Interviewer: The target is the BTB domain of mouse KCTD16, with this sequence: EVIELNVGGQVYFTRHSTLISIPHSLLWKMFSPKRDTANDLAKDSKGRFFIDRDGFLFRYILDYLRDRQVVLPD

The starting antibody Fv, its heavy (HC) and light (LC) chains each numbered sequentially, is: VH: EVQLVESGGGLVQPGGSLRLSCAASGFSVSDYEIHWVRQAPGKGLEWVAYIDPGWSDIYYADSVKGRFTISADTSKNTAYLQMNSLRAEDTAVYYCARLGIFVLFGIPLQGALDYWGQGTLVTVSS VL: DIQMTQSPSSLSASVGDRVTITCRASQSVDYSLAWYQQKPGKAPKLLIYSATNLQSGVPSRFSGSRSGTDFTLTISSLQPEDFATYYCQQSYSDPFTFGQGTKVEIK

Backbone model:
Amino acid sequence: EVIELNVGGQVYFTRHSTLISIPHSLLWKMFSPKRDTANDLAKDSKGRFFIDRDGFLFRYILDYLRDRQVVLPD
Amino acid sequence: EVQLVESGGGLVQPGGSLRLSCAASGFSVSDYEIHWVRQAPGKGLEWVAYIDPGWSDIYYADSVKGRFTISADTSKNTAYLQMNSLRAEDTAVYYCARLGIFVLFGIPLQGALDYWGQGTLVTVSS
Amino acid sequence: DIQMTQSPSSLSASVGDRVTITCRASQSVDYSLAWYQQKPGKAPKLLIYSATNLQSGVPSRFSGSRSGTDFTLTISSLQPEDFATYYCQQSYSDPFTFGQGTKVEIK
């Protein structure tokens, strides 16, 4: 399943499995199918899940979730 | 200074009940998972349950499910373990512990139990 | 449930020795593996989180590594205060599970 995210105005598309890939993390708590919390999450005007964080830097968080490698921006 | 202090342990007969408390200081229980881990005399560690008050999330080990109830009172910054229908095999030192939140360069890492209380002894015996 | 199997169950070593303790998961646990030290009559103390990261305040002689489902705790130069029992624990799947423990005795 593909999830649409709005992170500080930057739109990301990622797999649900990526978001929940570190159990007990904040993202896992927000998006875990174990709990019915999806209706409590903030959404933008287009219905995308909204995360009030630096959208540019969130790319590197997603890359870690995918690859378990820390890659820092220039 | 982060601290957890368990209380409420004691001697109880099989089938009895006991409530353990885990008083936290130096952090808010609403921001962290609180876990219970027990250790029978001379034995290893056994995970029991956790509660995440901020996300209303609770999970129990099969060995205690239906008999134990975990809860939290955020106004008192305290987690509780209500133990009912106690059995001899529940005899153990009960620890509460916090699941740490670890971040490296802004990147979230896997959690681990970073602070533990001193433990409280529960003895279930005729 | 994910089983964590530690080896050895116990060992004796001299001050200054390199000590390794192994933990094997019955299935993948990613990097969701922690190591704890427990001295008699005390609560466990976190040593390593996320399989390889040293907890604040823990001496640098402790290190952790991962190869697939095999995890290793290494003490590069054993000290007298390292007499304890060591546990691994996975946090990848509920319920969390611990290894059975490894007792380290100092000669």
């Amino acid at each position: 399943e593909v999830i649409e995210l709005n992170v500080g105005g930057q739109v990301y598309f990622t797999r649900h499995s990526t978001l929940i890939s570190i159990p007990h993390s904040l993202l896992w708590k927000m998006f875990s199918p174990k709990r019915d919390t999806a209706n409590d999450l903030a959404k933008d005007s287009k219905g995308r899940f909204f995360i009030d964080r630096d959208g540019f830097l969130f790319r590197y968080i997603l890359d870690y979730l995918r690859d378990r490698q820390v890659v820092l921006p220039d | 200074e982060v601290q957890l202090v368990e209380s409420g342990g004691g001697l109880v007969q099989p089938g009895g009940s006991l409530r353990l408390s885990c008083a936290a200081s130096g952090f808010s229980v609403s921001d962290y998972e609180i876990h219970w881990v027990r250790q029978a005399p001379g034995k290893g560690l056994e995970w029991v349950a956790y509660i995440d008050p901020g996300w209303s999330d609770i999970y129990y080990a099969d060995s205690v499910k239906g008999r134990f109830t975990i809860s939290a009172d955020t106004s008192k910054n305290t987690a509780y373990l209500q133990m009912n229908s106690l059995r001899a095999e529940d005899t153990a030192v009960y620890y509460c512990a916090r699941l740490g939140i670890f971040v490296l360069f802004g990147i979230p890492l896997q959690g681990a139990l970073d602070y533990w209380g001193q433990g409280t002894l529960v003895t279930v015996s005729s | 449930d994910i089983q964590m199997t530690q080896s050895p169950s116990s060992l004796s070593a001299s001050v200054g020795d390199r000590v390794t303790i192994t933990c094997r998961a019955s299935q993948s646990v990613d990097y969701s593996l922690a190591w704890y030290q427990q001295k008699p009559g005390k609560a466990p103390k976190l040593l390593i989180y996320s399989a390889t990261n040293l907890q604040s305040g823990v001496p640098s002689r402790f290190s952790g590594s991962r190869s697939g489902t095999d995890f290793t705790l290494t003490i590069s130069s054993l000290q007298p205060e390292d007499f304890a029992t060591y546990y691994c624990q996975q946090s990848y799947s509920d319920p969390f599970t611990f290894g059975q423990g490894t007792k380290v005795e100092i000669k």

Designer: Every structure and every effect on binding here comes from computation, not from an experiment.

Interviewer: The first mutant changes HC Leu99 to Ile and LC Asp94 to Ser. The leucine rests against target His24, while the aspartate hydrogen-bonds to it and forms a salt bridge with target Lys34. Is affinity expected to increase?

Designer: No, a decrease is expected. Neither replacement keeps a steady contact. HC Phe102 gains one with target Tyr64, but that probably cannot repay the losses around the histidine.

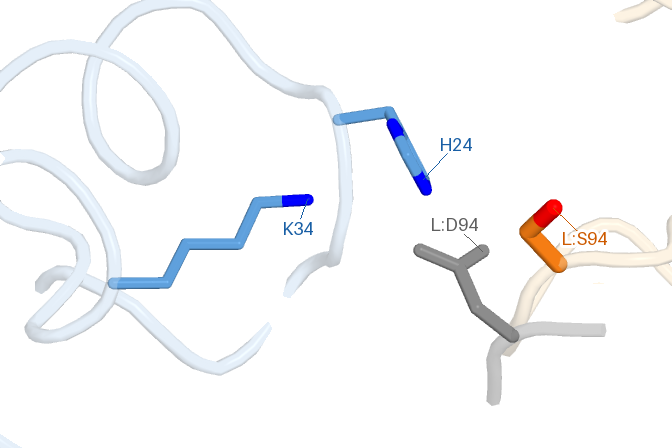
LC Asp94 to Ser beside target His24 and Lys34, with the old side chain gray, the new one orange and target residues blue. Each close-up shows one of several predicted models, with close polar atoms joined by dashes; the discussion ignores those that don't recur across predictions.

Interviewer: I'm worried that LC Asp94 to Asn with LC Phe96 to Tyr might wreck binding, since both old residues touch target His24. Should I be?

Designer: Yes, binding is predicted to worsen greatly. No reliable pose emerges, so I can only suspect that losing the charge facing target Lys34 contributes.

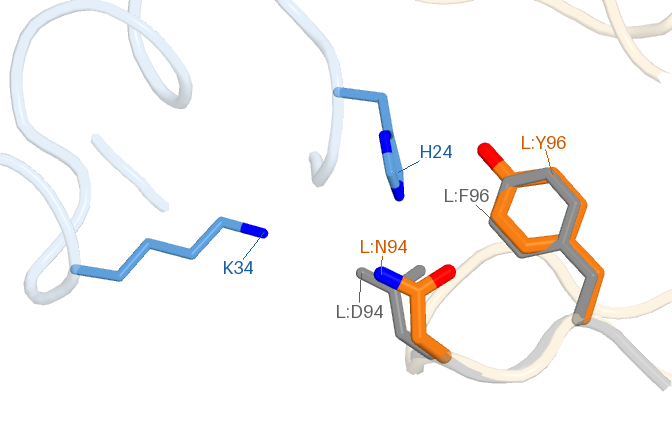
LC Asp94 to Asn and LC Phe96 to Tyr, with target His24 and Lys34.

Interviewer: HC Tyr59 grazes target Lys34, and LC Tyr31 lies against target Arg68. Good or bad for binding: HC Tyr59 to Pro with LC Tyr31 to Phe?

Designer: Bad, by prediction. The phenylalanine still meets Arg68, but the proline has no stable contact and the pose shifts. HC Trp55 leaves target Leu26 and Met30 for Trp28, Ser32 and Lys34. Proline may distort the backbone supporting that loop.

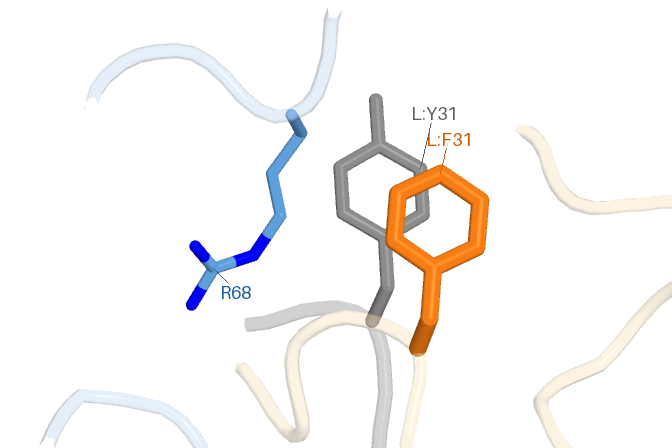
LC Tyr31 to Phe, with target Arg68.

Interviewer: HC Glu33 hydrogen-bonds to target His24 and pairs with Lys29, while HC Trp55 covers target Leu26, Lys29 and Met30. Up, down or flat for HC Glu33 to Trp with HC Trp55 to Ile?

Designer: Predicted binding goes far down, with no dependable pose. Burying bulk where a salt bridge was, while shrinking an aromatic contact, probably spoils the fit.

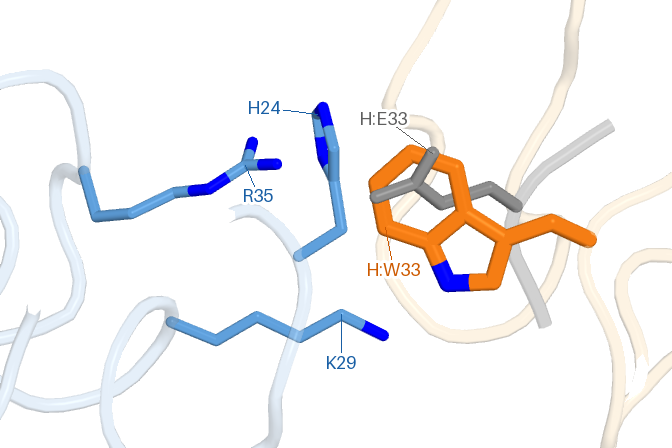
HC Glu33 to Trp, with target His24, Lys29 and Arg35.

Interviewer: LC Tyr92 sits on target Pro23, and LC Phe96 on target His24. Should LC Tyr92 to Phe with LC Phe96 to Tyr raise affinity?

Designer: No, it is expected to fall. Both new rings keep those partners, so the contacts don't explain the loss.

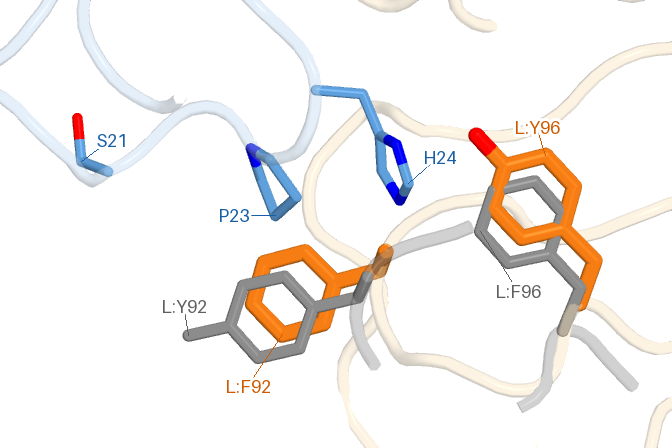
LC Tyr92 to Phe and LC Phe96 to Tyr, with target Ser21, Pro23 and His24.

Interviewer: In CDR-H3, HC Ile101 has no steady partner and HC Pro108 touches target Ile61. Should I worry about HC Ile101 to Phe with HC Pro108 to Arg?

Designer: No, the pair is predicted to enhance binding, and this becomes the working design. The phenylalanine finds no firm contact, but the arginine's backbone hydrogen-bonds to that of target Leu26. HC Ile107 gains target Leu26 and Leu27, and HC Asp57 pairs with target Lys29. The loop seems better seated, though neither change can take sole credit.

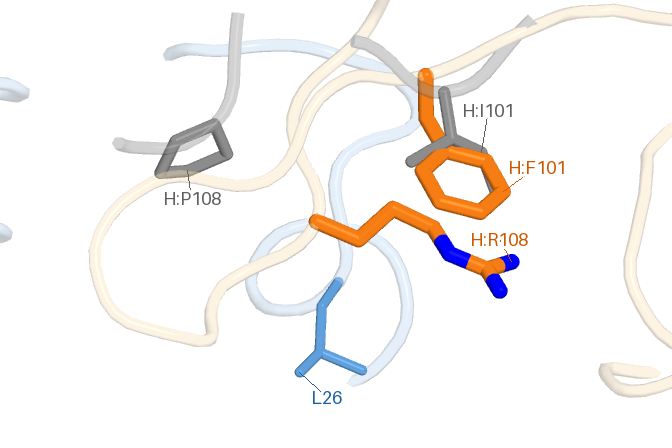
HC Pro108 to Arg and HC Ile101 to Phe, with target Leu26 and the old binder laid onto the new pose.

Interviewer: HC Ile58 only brushes target Lys34, whereas LC Asp94 engages both it and His24. Good or bad: HC Ile58 to Pro with LC Asp94 to Glu?

Designer: Very bad, as modelled. Glutamate keeps the salt bridge but loses the His24 hydrogen bond, perhaps through its extra length. The proline holds no contact and may disturb CDR-H2, where HC Asp57 loses its bridges to target Lys29 and Lys34.

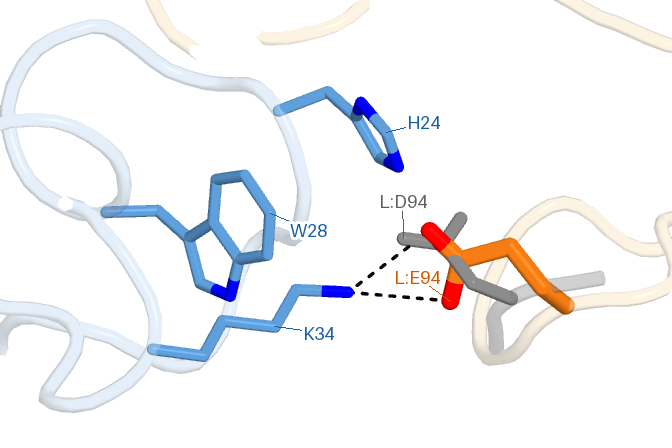
LC Asp94 to Glu, with target His24, Trp28 and Lys34.

Interviewer: HC Glu33 holds target His24 and Lys29, and HC Leu104 nestles against target Ile61, Tyr64 and Val70. Up, down or flat for HC Glu33 to Leu with HC Leu104 to Phe?

Designer: Sharply down in the prediction, and the pose is uncertain. Leucine cannot supply glutamate's hydrogen bond or charge, a plausible cause, though the larger phenylalanine could also crowd its site.

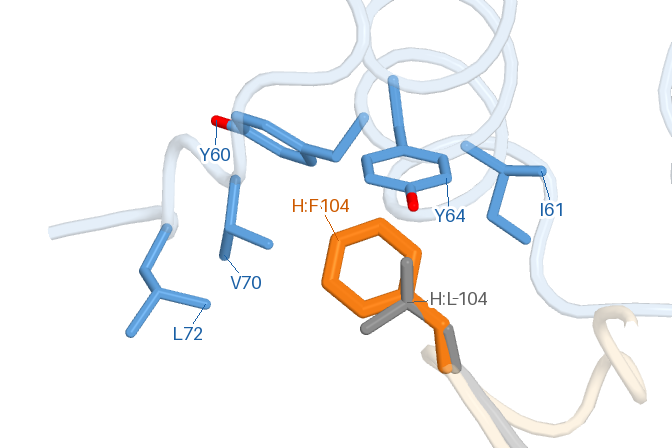
HC Leu104 to Phe, with target Tyr60, Ile61, Tyr64, Val70 and Leu72.

Interviewer: HC Tyr50 touches target His24 and hydrogen-bonds to Lys34. HC Trp55 now spans target Leu26, Lys29, Met30 and Arg35. Is HC Tyr50 to His with HC Trp55 to Asp expected to increase affinity?

Designer: No, a large decrease is expected. There is no trustworthy pose, but a small charged group seems a poor substitute for a broad ring over leucine and methionine.

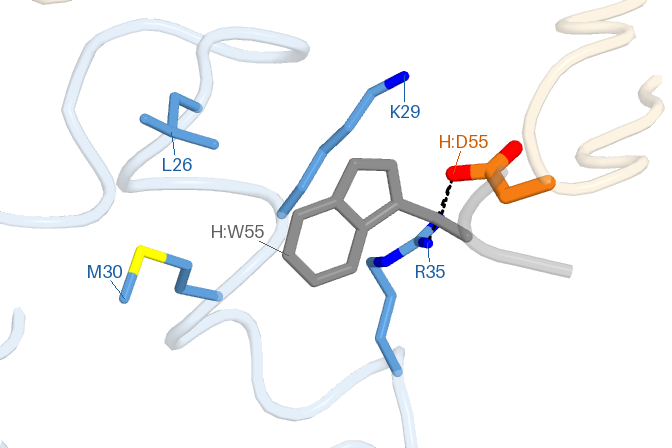
HC Trp55 to Asp, with target Leu26, Lys29, Met30 and Arg35.

Interviewer: HC Arg108 makes that backbone bond to target Leu26, and LC Asp30 pairs with target Arg68. Might HC Arg108 to Pro with LC Asp30 to Ser wreck binding?

Designer: No, predicted binding is about the same, and the working design stays. Serine hydrogen-bonds to Arg68, while proline keeps the backbone bond and leans on Leu26. That bond apparently doesn't require an arginine side chain.

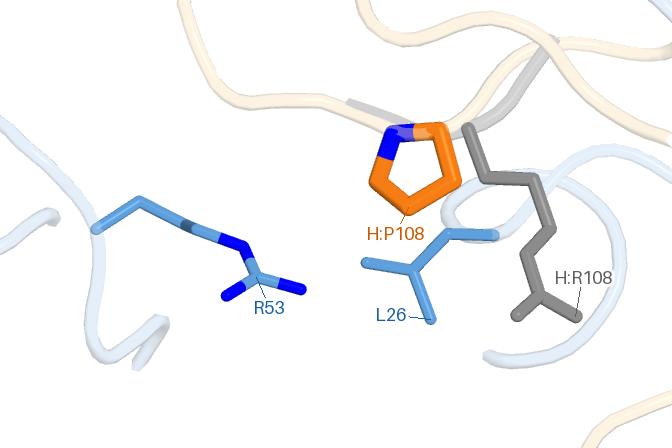
HC Arg108 to Pro, with target Leu26 and Arg53.

Interviewer: HC Ile107 sits among target Leu26, Leu27, Arg53, Phe58 and Ile61, and LC Phe96 touches target His24. Good or bad: HC Ile107 to Phe with LC Phe96 to Thr?

Designer: Good, by prediction, and both changes join the working design. HC Phe107 keeps those neighbours and reaches target Ile51, while HC Phe102 gains target Tyr64 and Val70. The threonine makes no lasting contact, so fuller occupation of that mostly hydrophobic pocket is the likelier explanation, though it isn't isolated.

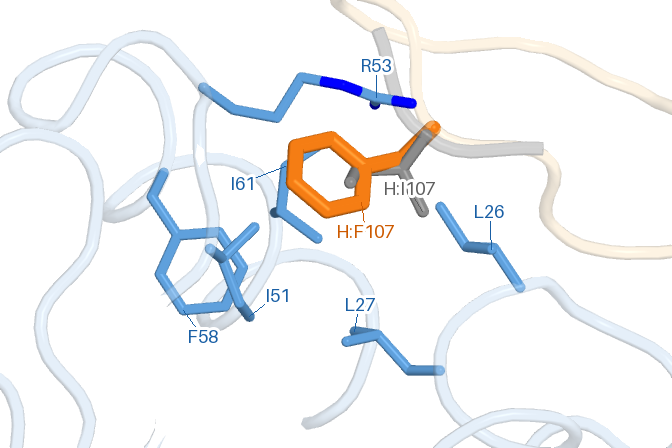
HC Ile107 to Phe, with target Leu26, Leu27, Ile51, Arg53, Phe58 and Ile61.

Interviewer: HC Phe101 skims target His24 and Ser25, and LC Tyr31 rests on target Arg68. Up, down or flat for HC Phe101 to Asp with LC Tyr31 to Pro?

Designer: Down, as computed. Proline still touches Arg68, and aspartate has no steady partner. HC Phe102 loses target Val70 and HC Leu109 loses target Ile22, so CDR-H3 may settle less favorably despite gains elsewhere.

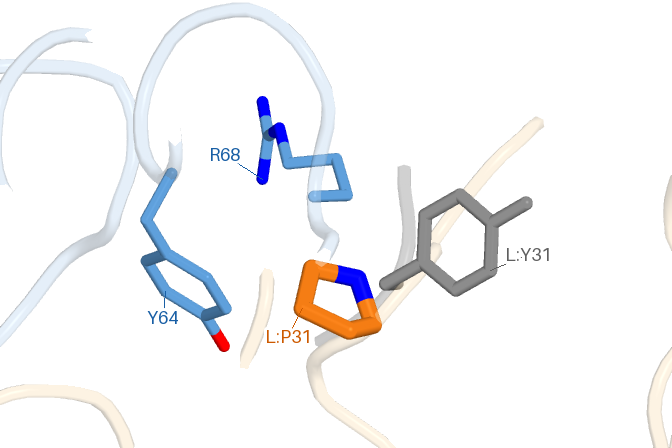
LC Tyr31 to Pro, with target Tyr64 and Arg68.

Interviewer: HC Gln110 contacts target Ile22, and LC Ser91 hardly reaches target Pro23 and His24. Should HC Gln110 to Tyr with LC Ser91 to Trp increase affinity?

Designer: No, little difference is expected, so neither is kept. The tyrosine touches target Ile22 and Tyr64 and hydrogen-bonds to Arg68, and the tryptophan meets His24. Losses may offset this, including HC Phe107 with target Ile51 and LC Tyr92 with target Pro23.

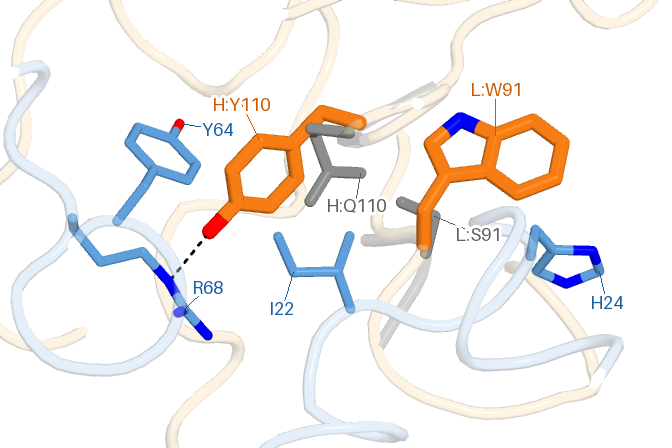
HC Gln110 to Tyr and LC Ser91 to Trp, with target Ile22, His24, Tyr64 and Arg68.

Interviewer: Take HC Gln110 to Asp with HC Gly111 to Pro. The glutamine touches target Ile22, and the glycine has no regular contact. Should I fear for binding?

Designer: No, it is predicted to improve, and both enter the working design. Aspartate lies against target Tyr64 and hydrogen-bonds to it, while proline rests on target His24. Either contact could help, and proline may also stiffen the loop.

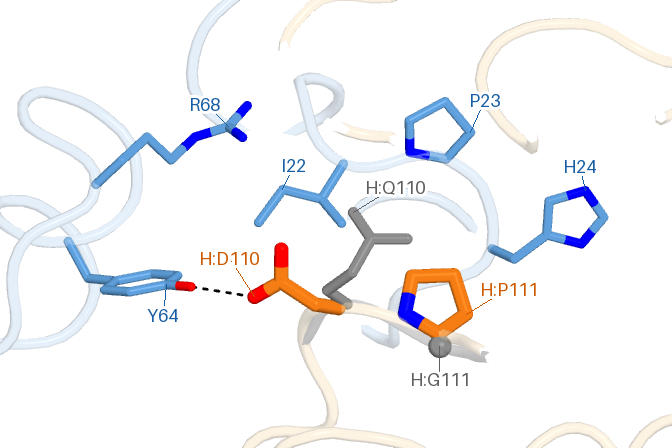
HC Gln110 to Asp and HC Gly111 to Pro, with target Ile22, Pro23, His24, Tyr64 and Arg68.

Interviewer: HC Phe105 is surrounded by target Leu57, Tyr60, Ile61, Leu72 and Pro73, and LC Tyr31 meets target Arg68. Good or bad: HC Phe105 to Asp with LC Tyr31 to His?

Designer: Very bad for predicted binding. Histidine keeps the Arg68 contact, but aspartate retains only Leu57. Putting a charge where a ring covered a hydrophobic patch is probably the main cost.

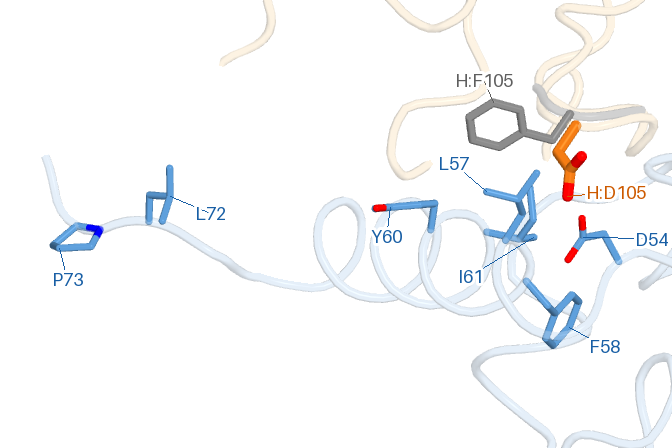
HC Phe105 to Asp, with target Leu57, Tyr60, Ile61, Leu72 and Pro73 among the residues drawn.

Interviewer: Which design comes out best overall?

Designer: The one carrying HC Ile101 to Phe, Ile107 to Phe, Pro108 to Arg, Gln110 to Asp and Gly111 to Pro, plus LC Phe96 to Thr. It is predicted to bind far better than the start, with a confidently modelled interface: VH: EVQLVESGGGLVQPGGSLRLSCAASGFSVSDYEIHWVRQAPGKGLEWVAYIDPGWSDIYYADSVKGRFTISADTSKNTAYLQMNSLRAEDTAVYYCARLGFFVLFGFRLDPALDYWGQGTLVTVSS VL: DIQMTQSPSSLSASVGDRVTITCRASQSVDYSLAWYQQKPGKAPKLLIYSATNLQSGVPSRFSGSRSGTDFTLTISSLQPEDFATYYCQQSYSDPTTFGQGTKVEIK

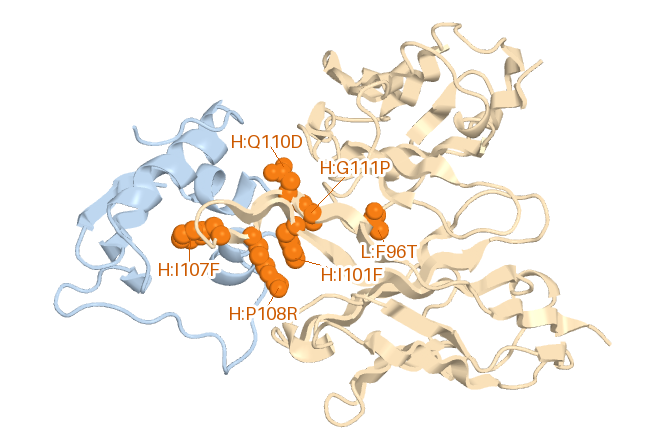
The final complex, target pale blue and binder pale orange, with side chains that differ from the start as orange spheres.

Interviewer: So what does this target want from a binder?

Designer: The predictions favor hydrophobic CDR-H3 side chains against its helices: HC Phe105 by target Leu57 and Tyr60, HC Phe107 by target Leu26, Leu27 and Phe58, and HC Phe102 and Leu104 alongside. HC position 108 bonds through its backbone, with arginine or proline. HC Asp110 and Pro111 together suit target Tyr64 and His24.

They also favor keeping the surroundings of target His24 and Lys29: acids at HC 33, 52 and 57, aspartate at LC 94, aromatics at HC 50 and 55, and leucine at HC 99. LC Asp30 and Tyr31 attend to target Arg68.

Because the changes come in pairs, individual blame is an inference. Still, the predictions argue against replacing HC Glu33 or LC Asp94, swapping interface rings for aspartate, or putting proline at HC 58 or 59. Extra bulk brings no predicted gain where it merely trades one contact for another.